Substitutions in a minibinder against a galectin from Gammaproteobacteria

Target galectin: MTYEFPEELEFFERGFGYSSEYDHDEGQFSFLMDYGTGEKLIFTHSPFGNNSVSVKLFQGAELVFHIYKEQVTSIAFQAWGREQILRVYLDDDSNNFLVYFNPKPRLKYCEPNM

Starting binder: SNRVKLLKAYPTIDKDGLLHLHWEFPVDPKTVTVAQFNEVLDERRAIAKALGINMEMEFWPNDDNTFSLEIELSEPPN

Folding the sequences together gives this model.
């Protein structure tokens, strides 16, 4: 079952471009935010595949952070004060996976107890 | 050794009386590997599992091409 997610135009309007991980034939949609100061954020999700999200953060050529989550139930753009966010909803109401992408990359997530 | 150095560790009590445990780590991508980064998370994940509580993390850039990692364990509301 496919989850609800923003159209490509919404990503481009907010300053993302295509990333090299984009693969239309595999239903893998991937977007790059290049901050111009060496940081790069790659947001990848697979709504027609395994309902997953992958977020990578680079400083230059160095991978600093990689988070991968499955069981995505929806993705939405939100604005919180002076920050813009991709909010990723997971199959648990207590989960928050927040990808702040403007003005600076910041990641926040919760792993609920089992 | 080239371990991720702990900057701060402290408890708090929220307005509902629930315990929160906090750790803050500096992350320099030139010296901290992804494996070392994940080790820090896995150690806190094991504590969270043993205590039956939530783990939350936040990760953000500093002005000096380094990053800050904060890990919080918190009791779930009843």
């Amino acid at each position: 079952m496919t989850y609800e997610f923003p159209e490509e135009l919404e990503f481009f309007e907010r300053g993302f471009g295509y990333s090299s991980e984009y693969d239309h034939d595999e239903g893998q949609f991937s977007f790059l935010m290049d901050y111009g100061t060496g940081e790069k954020l790659i947001f990848t999700h697979s709504p027609f595949g395994n309902n997953s999200v992958s977020v990578k953060l680079f400083q230059g050529a160095e991978l600093v952070f990689h988070i991968y989550k499955e069981q995505v139930t929806s993705i939405a753009f939100q604005a919180w004060g002076r920050e813009q966010i991709l909010r990723v909803y997971l199959d648990d109401d207590s989960n928050n996976f927040l990808v702040y992408f403007n003005p600076k990359p910041r990641l926040k997530y919760c792993e609920p107890n089992m | 050794s080239n371990r991720v150095k702990l900057l701060k560790a402290y408890p708090t009590i929220d307005k509902d009386g629930l315990l929160h445990l906090h750790w803050e780590f500096p992350v320099d991508p030139k010296t901290v590997t992804v494996a070392q980064f994940n080790e820090v998370l896995d150690e806190r994940r094991a504590i969270a599992k043993a205590l039956g509580i939530n783990m939350e993390m936040e990760f953000w850039p500093n002005d000096d091409n380094t990053f800050s990692l904060e890990i919080e364990l918190s009791e779930p509301p009843n």

Nothing here rests on measured binding: every structure and every effect is predicted.

1. What do L41F, in the binder's first helix, and D63V, in a loop, do together? Predicted affinity falls sharply. Leu41 only grazes target Tyr109, while Asp63 forms a salt bridge to target Lys104 that valine cannot make. The variant has no reliable pose, so the cause remains open.

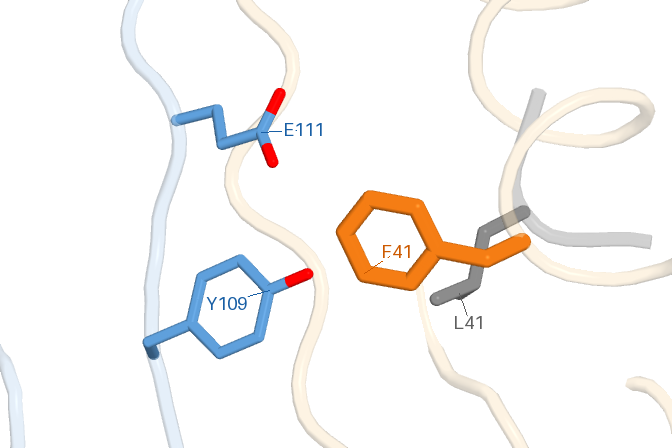
L41F overlaid on the parent's pose near target Tyr109 and Glu111, with the old side chain gray, the new one orange and target residues blue. In every panel, a dashed line is a polar contact in that particular model; only those that persist from model to model count as bonds in the text.

2. How does the binder fare with I53V in a loop and M55Y in strand 3? It comes out far behind in the prediction, with no dependable placement. Ile53 brushes target Asn113, and Met55 shares a backbone hydrogen bond with target Glu111. A bulky tyrosine might disturb that strand pairing.

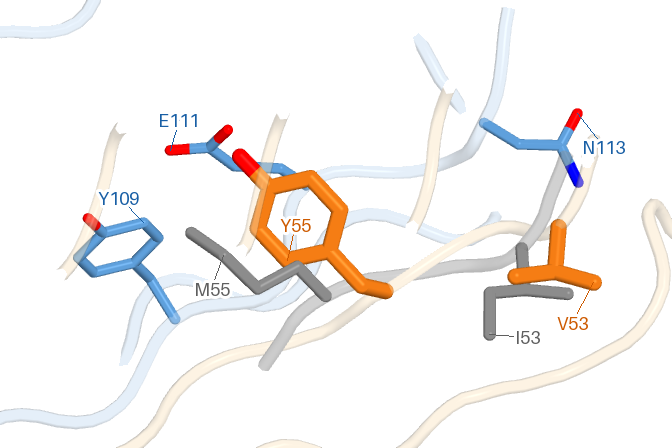
M55Y and I53V overlaid on the parent's pose beside target Tyr109, Glu111 and Asn113.

3. What follows from E58Y in strand 3 and F67D in strand 4? Computed binding goes down steeply, and the pose becomes uncertain. Tyrosine cannot reproduce Glu58's salt bridge to target Arg106, and aspartate puts a charge where Phe67 meets target Leu57, Gln59 and Val64, a largely nonpolar patch. Either could be costly.

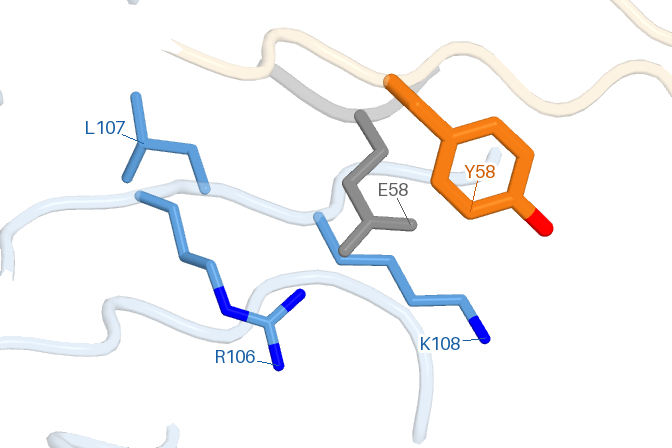
E58Y beside target Arg106, Leu107 and Lys108.

4. What happens when E56S and E58A shorten two side chains of strand 3? The variant is disfavored by the calculation and cannot be placed reliably. Glu56 lies against target Lys108 and Cys110, and Glu58 against target Arg106 and Lys108. Removing both acids probably sacrifices attraction to this basic stretch.

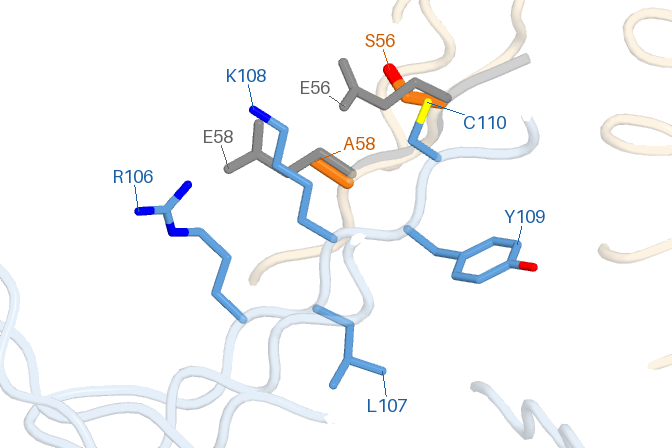
E56S and E58A along target Arg106 to Cys110.

5. What does L41I do alone? Predicted affinity holds about level, so the starting binder remains the parent sequence. Ile41 gives up leucine's faint contact with target Tyr109, while binder Met55 settles against target Glu111.

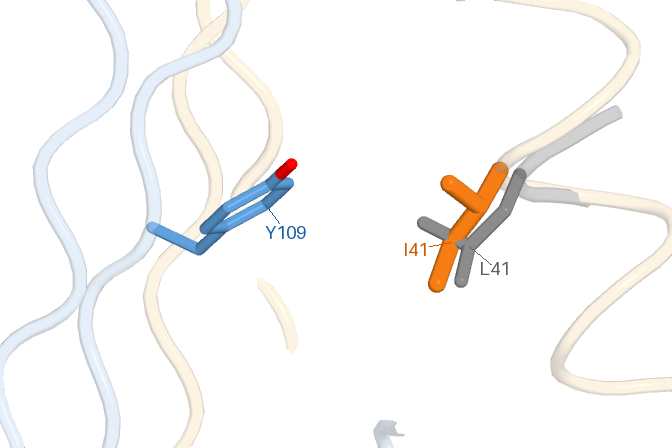
L41I near target Tyr109.

6. How does F67W, a larger aromatic on strand 4, compare? Predicted affinity rises sharply, and this variant becomes the parent sequence. Trp67 keeps target Leu57 and Val64, reaches Glu39 and Pro105, and hydrogen-bonds to Gln59. The indole, a broad ring with a hydrogen-bond donor, seems suited to this mixed surface. Binder Pro29, Pro61 and Asn65 also gain interactions with target Glu62, Glu39 and Gln59, respectively.

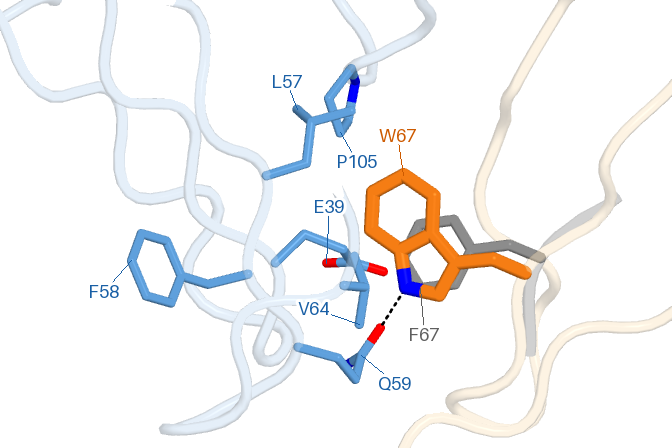
F67W among target Glu39, Leu57, Gln59, Val64 and Pro105.

7. What comes of F37A in helix 1 with N54D in strand 3? Computed binding hardly moves, and neither is kept. Ala37 loses target Phe65, while Asp54 preserves the hydrogen bond to the backbone of target Asn113. Gains elsewhere may compensate: binder Val34 meets target Val64, and binder Glu56 forms a salt bridge with target Lys108.

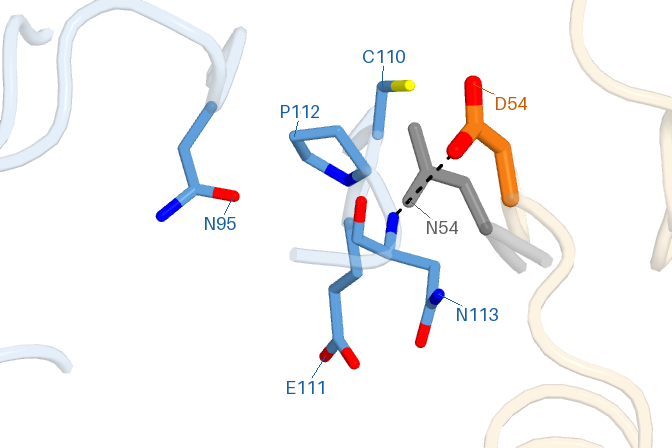
N54D near target Cys110, Pro112 and Asn113.

8. What if F37S accompanies M57K in strand 3? The pair is predicted to weaken binding greatly, and no trustworthy pose emerges. Phe37 and Met57 both touch target Phe65, and Met57 also covers target Tyr109. Since the previous variant tolerates losing Phe37, a lysine charge beside these rings is the likelier cause, though it is not tested alone.

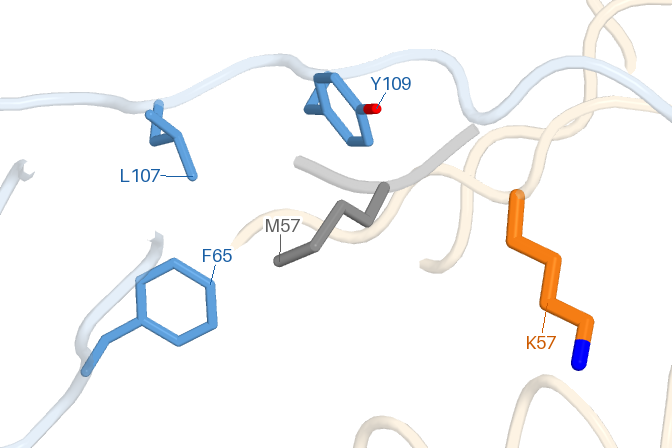
M57K overlaid on the parent's pose near target Phe65, Leu107 and Tyr109.

9. Where do I53M and M57V leave the binder? It comes out ahead in the prediction, and both are carried forward. Met53, like isoleucine, merely skims target Asn113. Val57 keeps its backbone hydrogen bond and packing with target Tyr109 but loses Phe65, and some binder packing against target Cys110 and Glu111 also disappears. These contacts do not explain the gain.

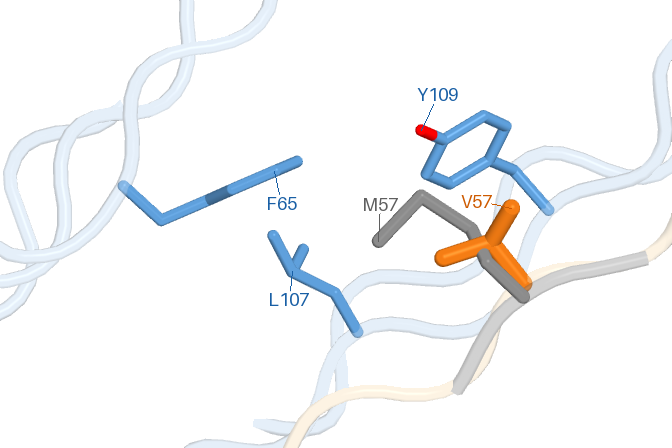
M57V beside target Phe65, Leu107 and Tyr109.

10. What does L41I do alongside F59I in strand 3? Computed binding goes up, and both enter the parent sequence. Either residue at binder position 41 touches target Phe65. Ile59 releases target Val64 but retains Leu57, Phe65 and the backbone bond to Leu107. Binder Met55 gains packing with target Glu111, and binder Glu56 a salt bridge to target Lys108, so the strand may be seated better.

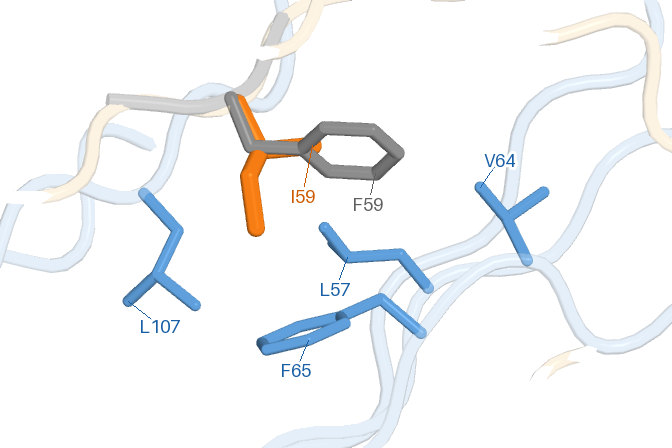
F59I among target Leu57, Val64, Phe65 and Leu107.

11. How do the charge substitutions V57E and E58K fare? They are strongly disfavored by the calculation. Glu57 keeps the backbone bond to target Tyr109 but sets an acid against that aromatic residue. Lys58 loses the salt bridge to target Arg106 and lies beside target Lys108. Charge burial and repulsion may both contribute.

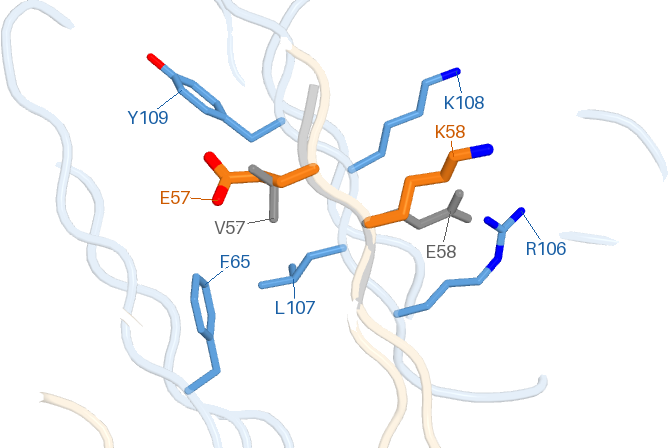
V57E and E58K near target Arg106, Lys108 and Tyr109.

12. What is the effect of I59W alone? Predicted affinity falls. Trp59 keeps isoleucine's contacts and adds packing against target Val64 and Leu107, so lost contact is not the explanation. Perhaps the large ring fits awkwardly where the strands pair.

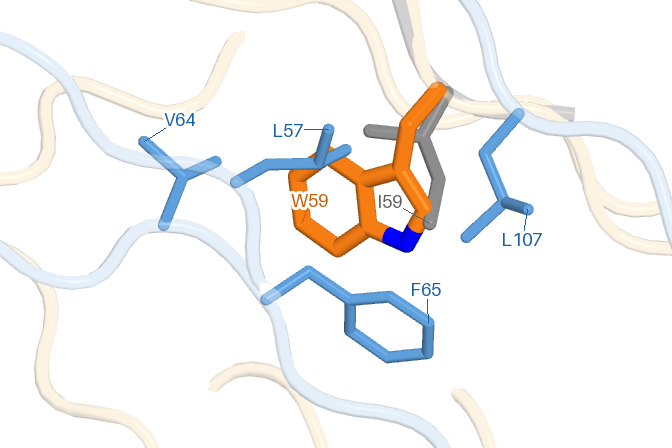
I59W among target Leu57, Val64, Phe65 and Leu107.

13. What about M55L and W60Y, both in strand 3? The prediction is essentially unchanged, and the parent sequence stays. Leu55 retains the backbone bond and packing with target Glu111, and Tyr60 rests against target Arg106 as tryptophan does. Similar side chains appear to serve equally here.

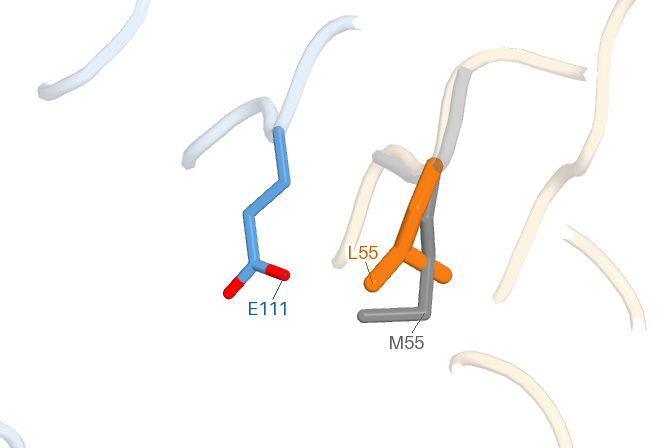
M55L beside target Glu111.

14. How does the binder respond to P26E in strand 2 and F37V in helix 1? The pair is predicted to strengthen binding and is adopted. Neither residue at binder position 26 makes lasting target contact. Val37 keeps target Phe65 but leaves Val64, which binder Val34 now touches, and binder Ile59 gains packing with target Leu107. The smaller side chain may let the helix settle, though a contribution from Glu26 cannot be excluded.

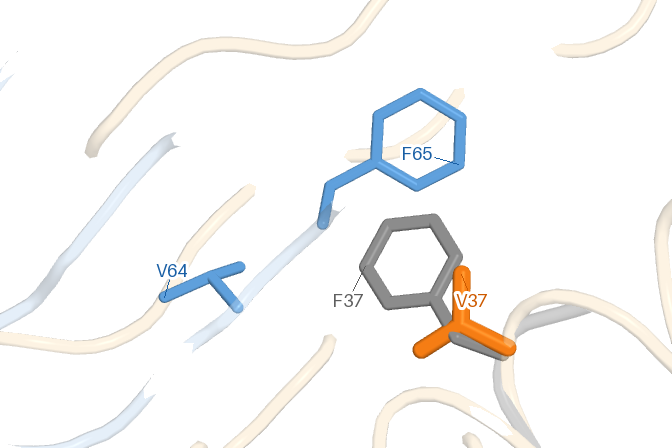
F37V near target Val64 and Phe65.

15. What results from V34L in helix 1 and D63S in a loop? Computed binding stays about the same, and neither is retained. Leu34 keeps target Leu63 and trades Val64 for Phe65. Ser63 loses the salt bridge to target Lys104, suggesting that this link is dispensable here.

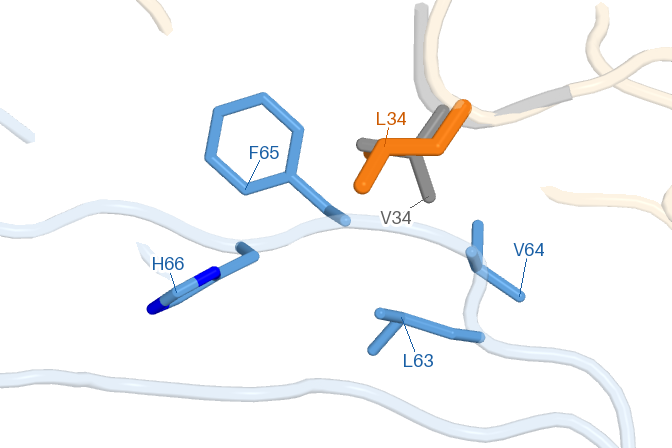
V34L near target Leu63, Val64 and Phe65.

16. How do E56Y and W67M compare with the parent sequence? They come out behind in the prediction. Tyr56 exchanges the salt bridge to target Lys108 for contact with Cys110. Met67 still touches target Leu57, Gln59 and Val64, but loses Glu39 and the hydrogen bond to Gln59. Either polar loss could matter.

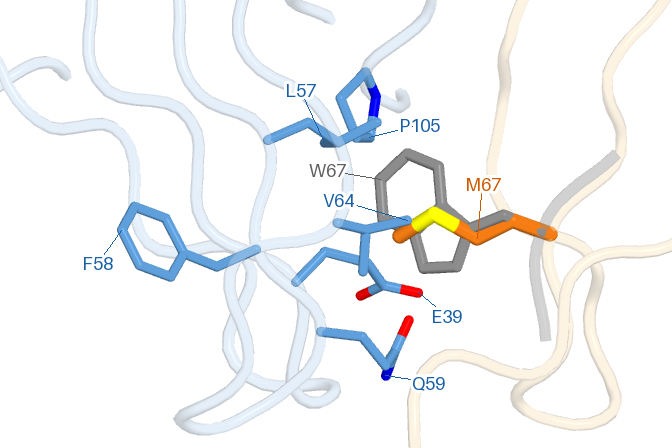
W67M among target Glu39, Leu57, Gln59 and Val64.

17. What does G52S do in the loop before strand 3? Predicted affinity is little changed, and glycine stays. Both residues only brush target Asn113, so the added hydroxyl apparently finds no useful partner.

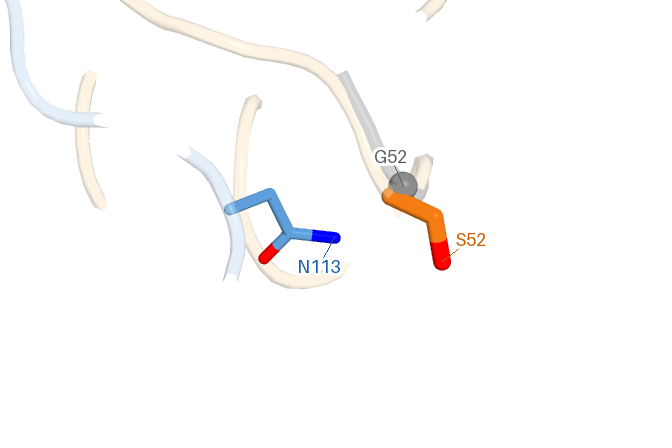
G52S near target Asn113.

18. What happens with I59V and the loop substitution N65D? The calculation shows no clear preference, and the parent sequence stands. Val59 keeps target Phe65 and the backbone bond to Leu107, while its packing shifts from Leu107 to Leu57. Asp65 hydrogen-bonds to target Gln59 just as asparagine does.

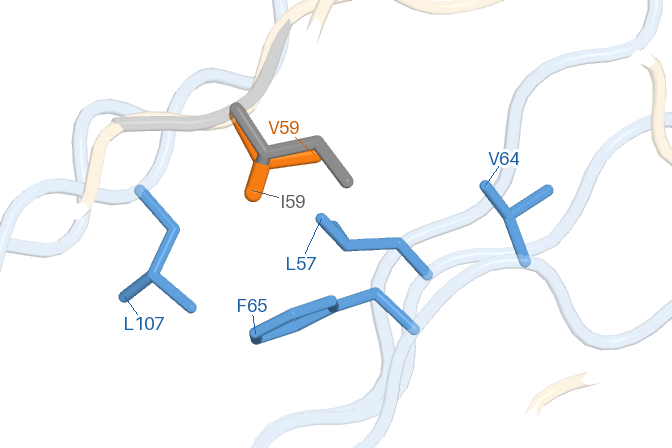
I59V among target Leu57, Val64, Phe65 and Leu107.

The best design is variant 14, which carries P26E, F37V, L41I, I53M, M57V, F59I and F67W and comes out far ahead of the start in the prediction.

Its sequence: SNRVKLLKAYPTIDKDGLLHLHWEFEVDPKTVTVAQVNEVIDERRAIAKALGMNMEVEIWPNDDNTWSLEIELSEPPN

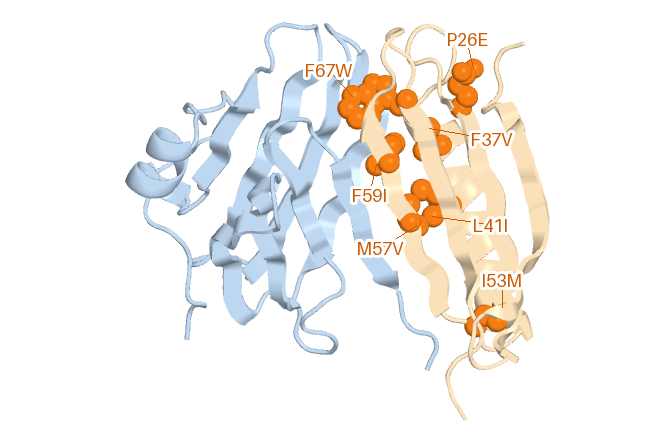
The whole final complex, with the target pale blue, the binder pale orange and side chains that differ from the start as orange spheres.

The predictions favor a binder strand whose positions 55, 57 and 59 pair through the backbone with target Glu111, Tyr109 and Leu107. Compact nonpolar side chains suit binder positions 57 and 59, as well as 37 and 41 over target Phe65, although those gains all come from paired substitutions. Acids at binder positions 56 and 58 complement target Lys108 and Arg106, with an aromatic at 60 also covering that arginine. The clearest single gain is binder Trp67, which combines packing around target Leu57 and Val64 with a hydrogen bond to Gln59.

The calculation disfavors tryptophan at binder position 59, along with variants that put a charge at 57 or 67, place tyrosine at 55, or remove the acids at 56 and 58.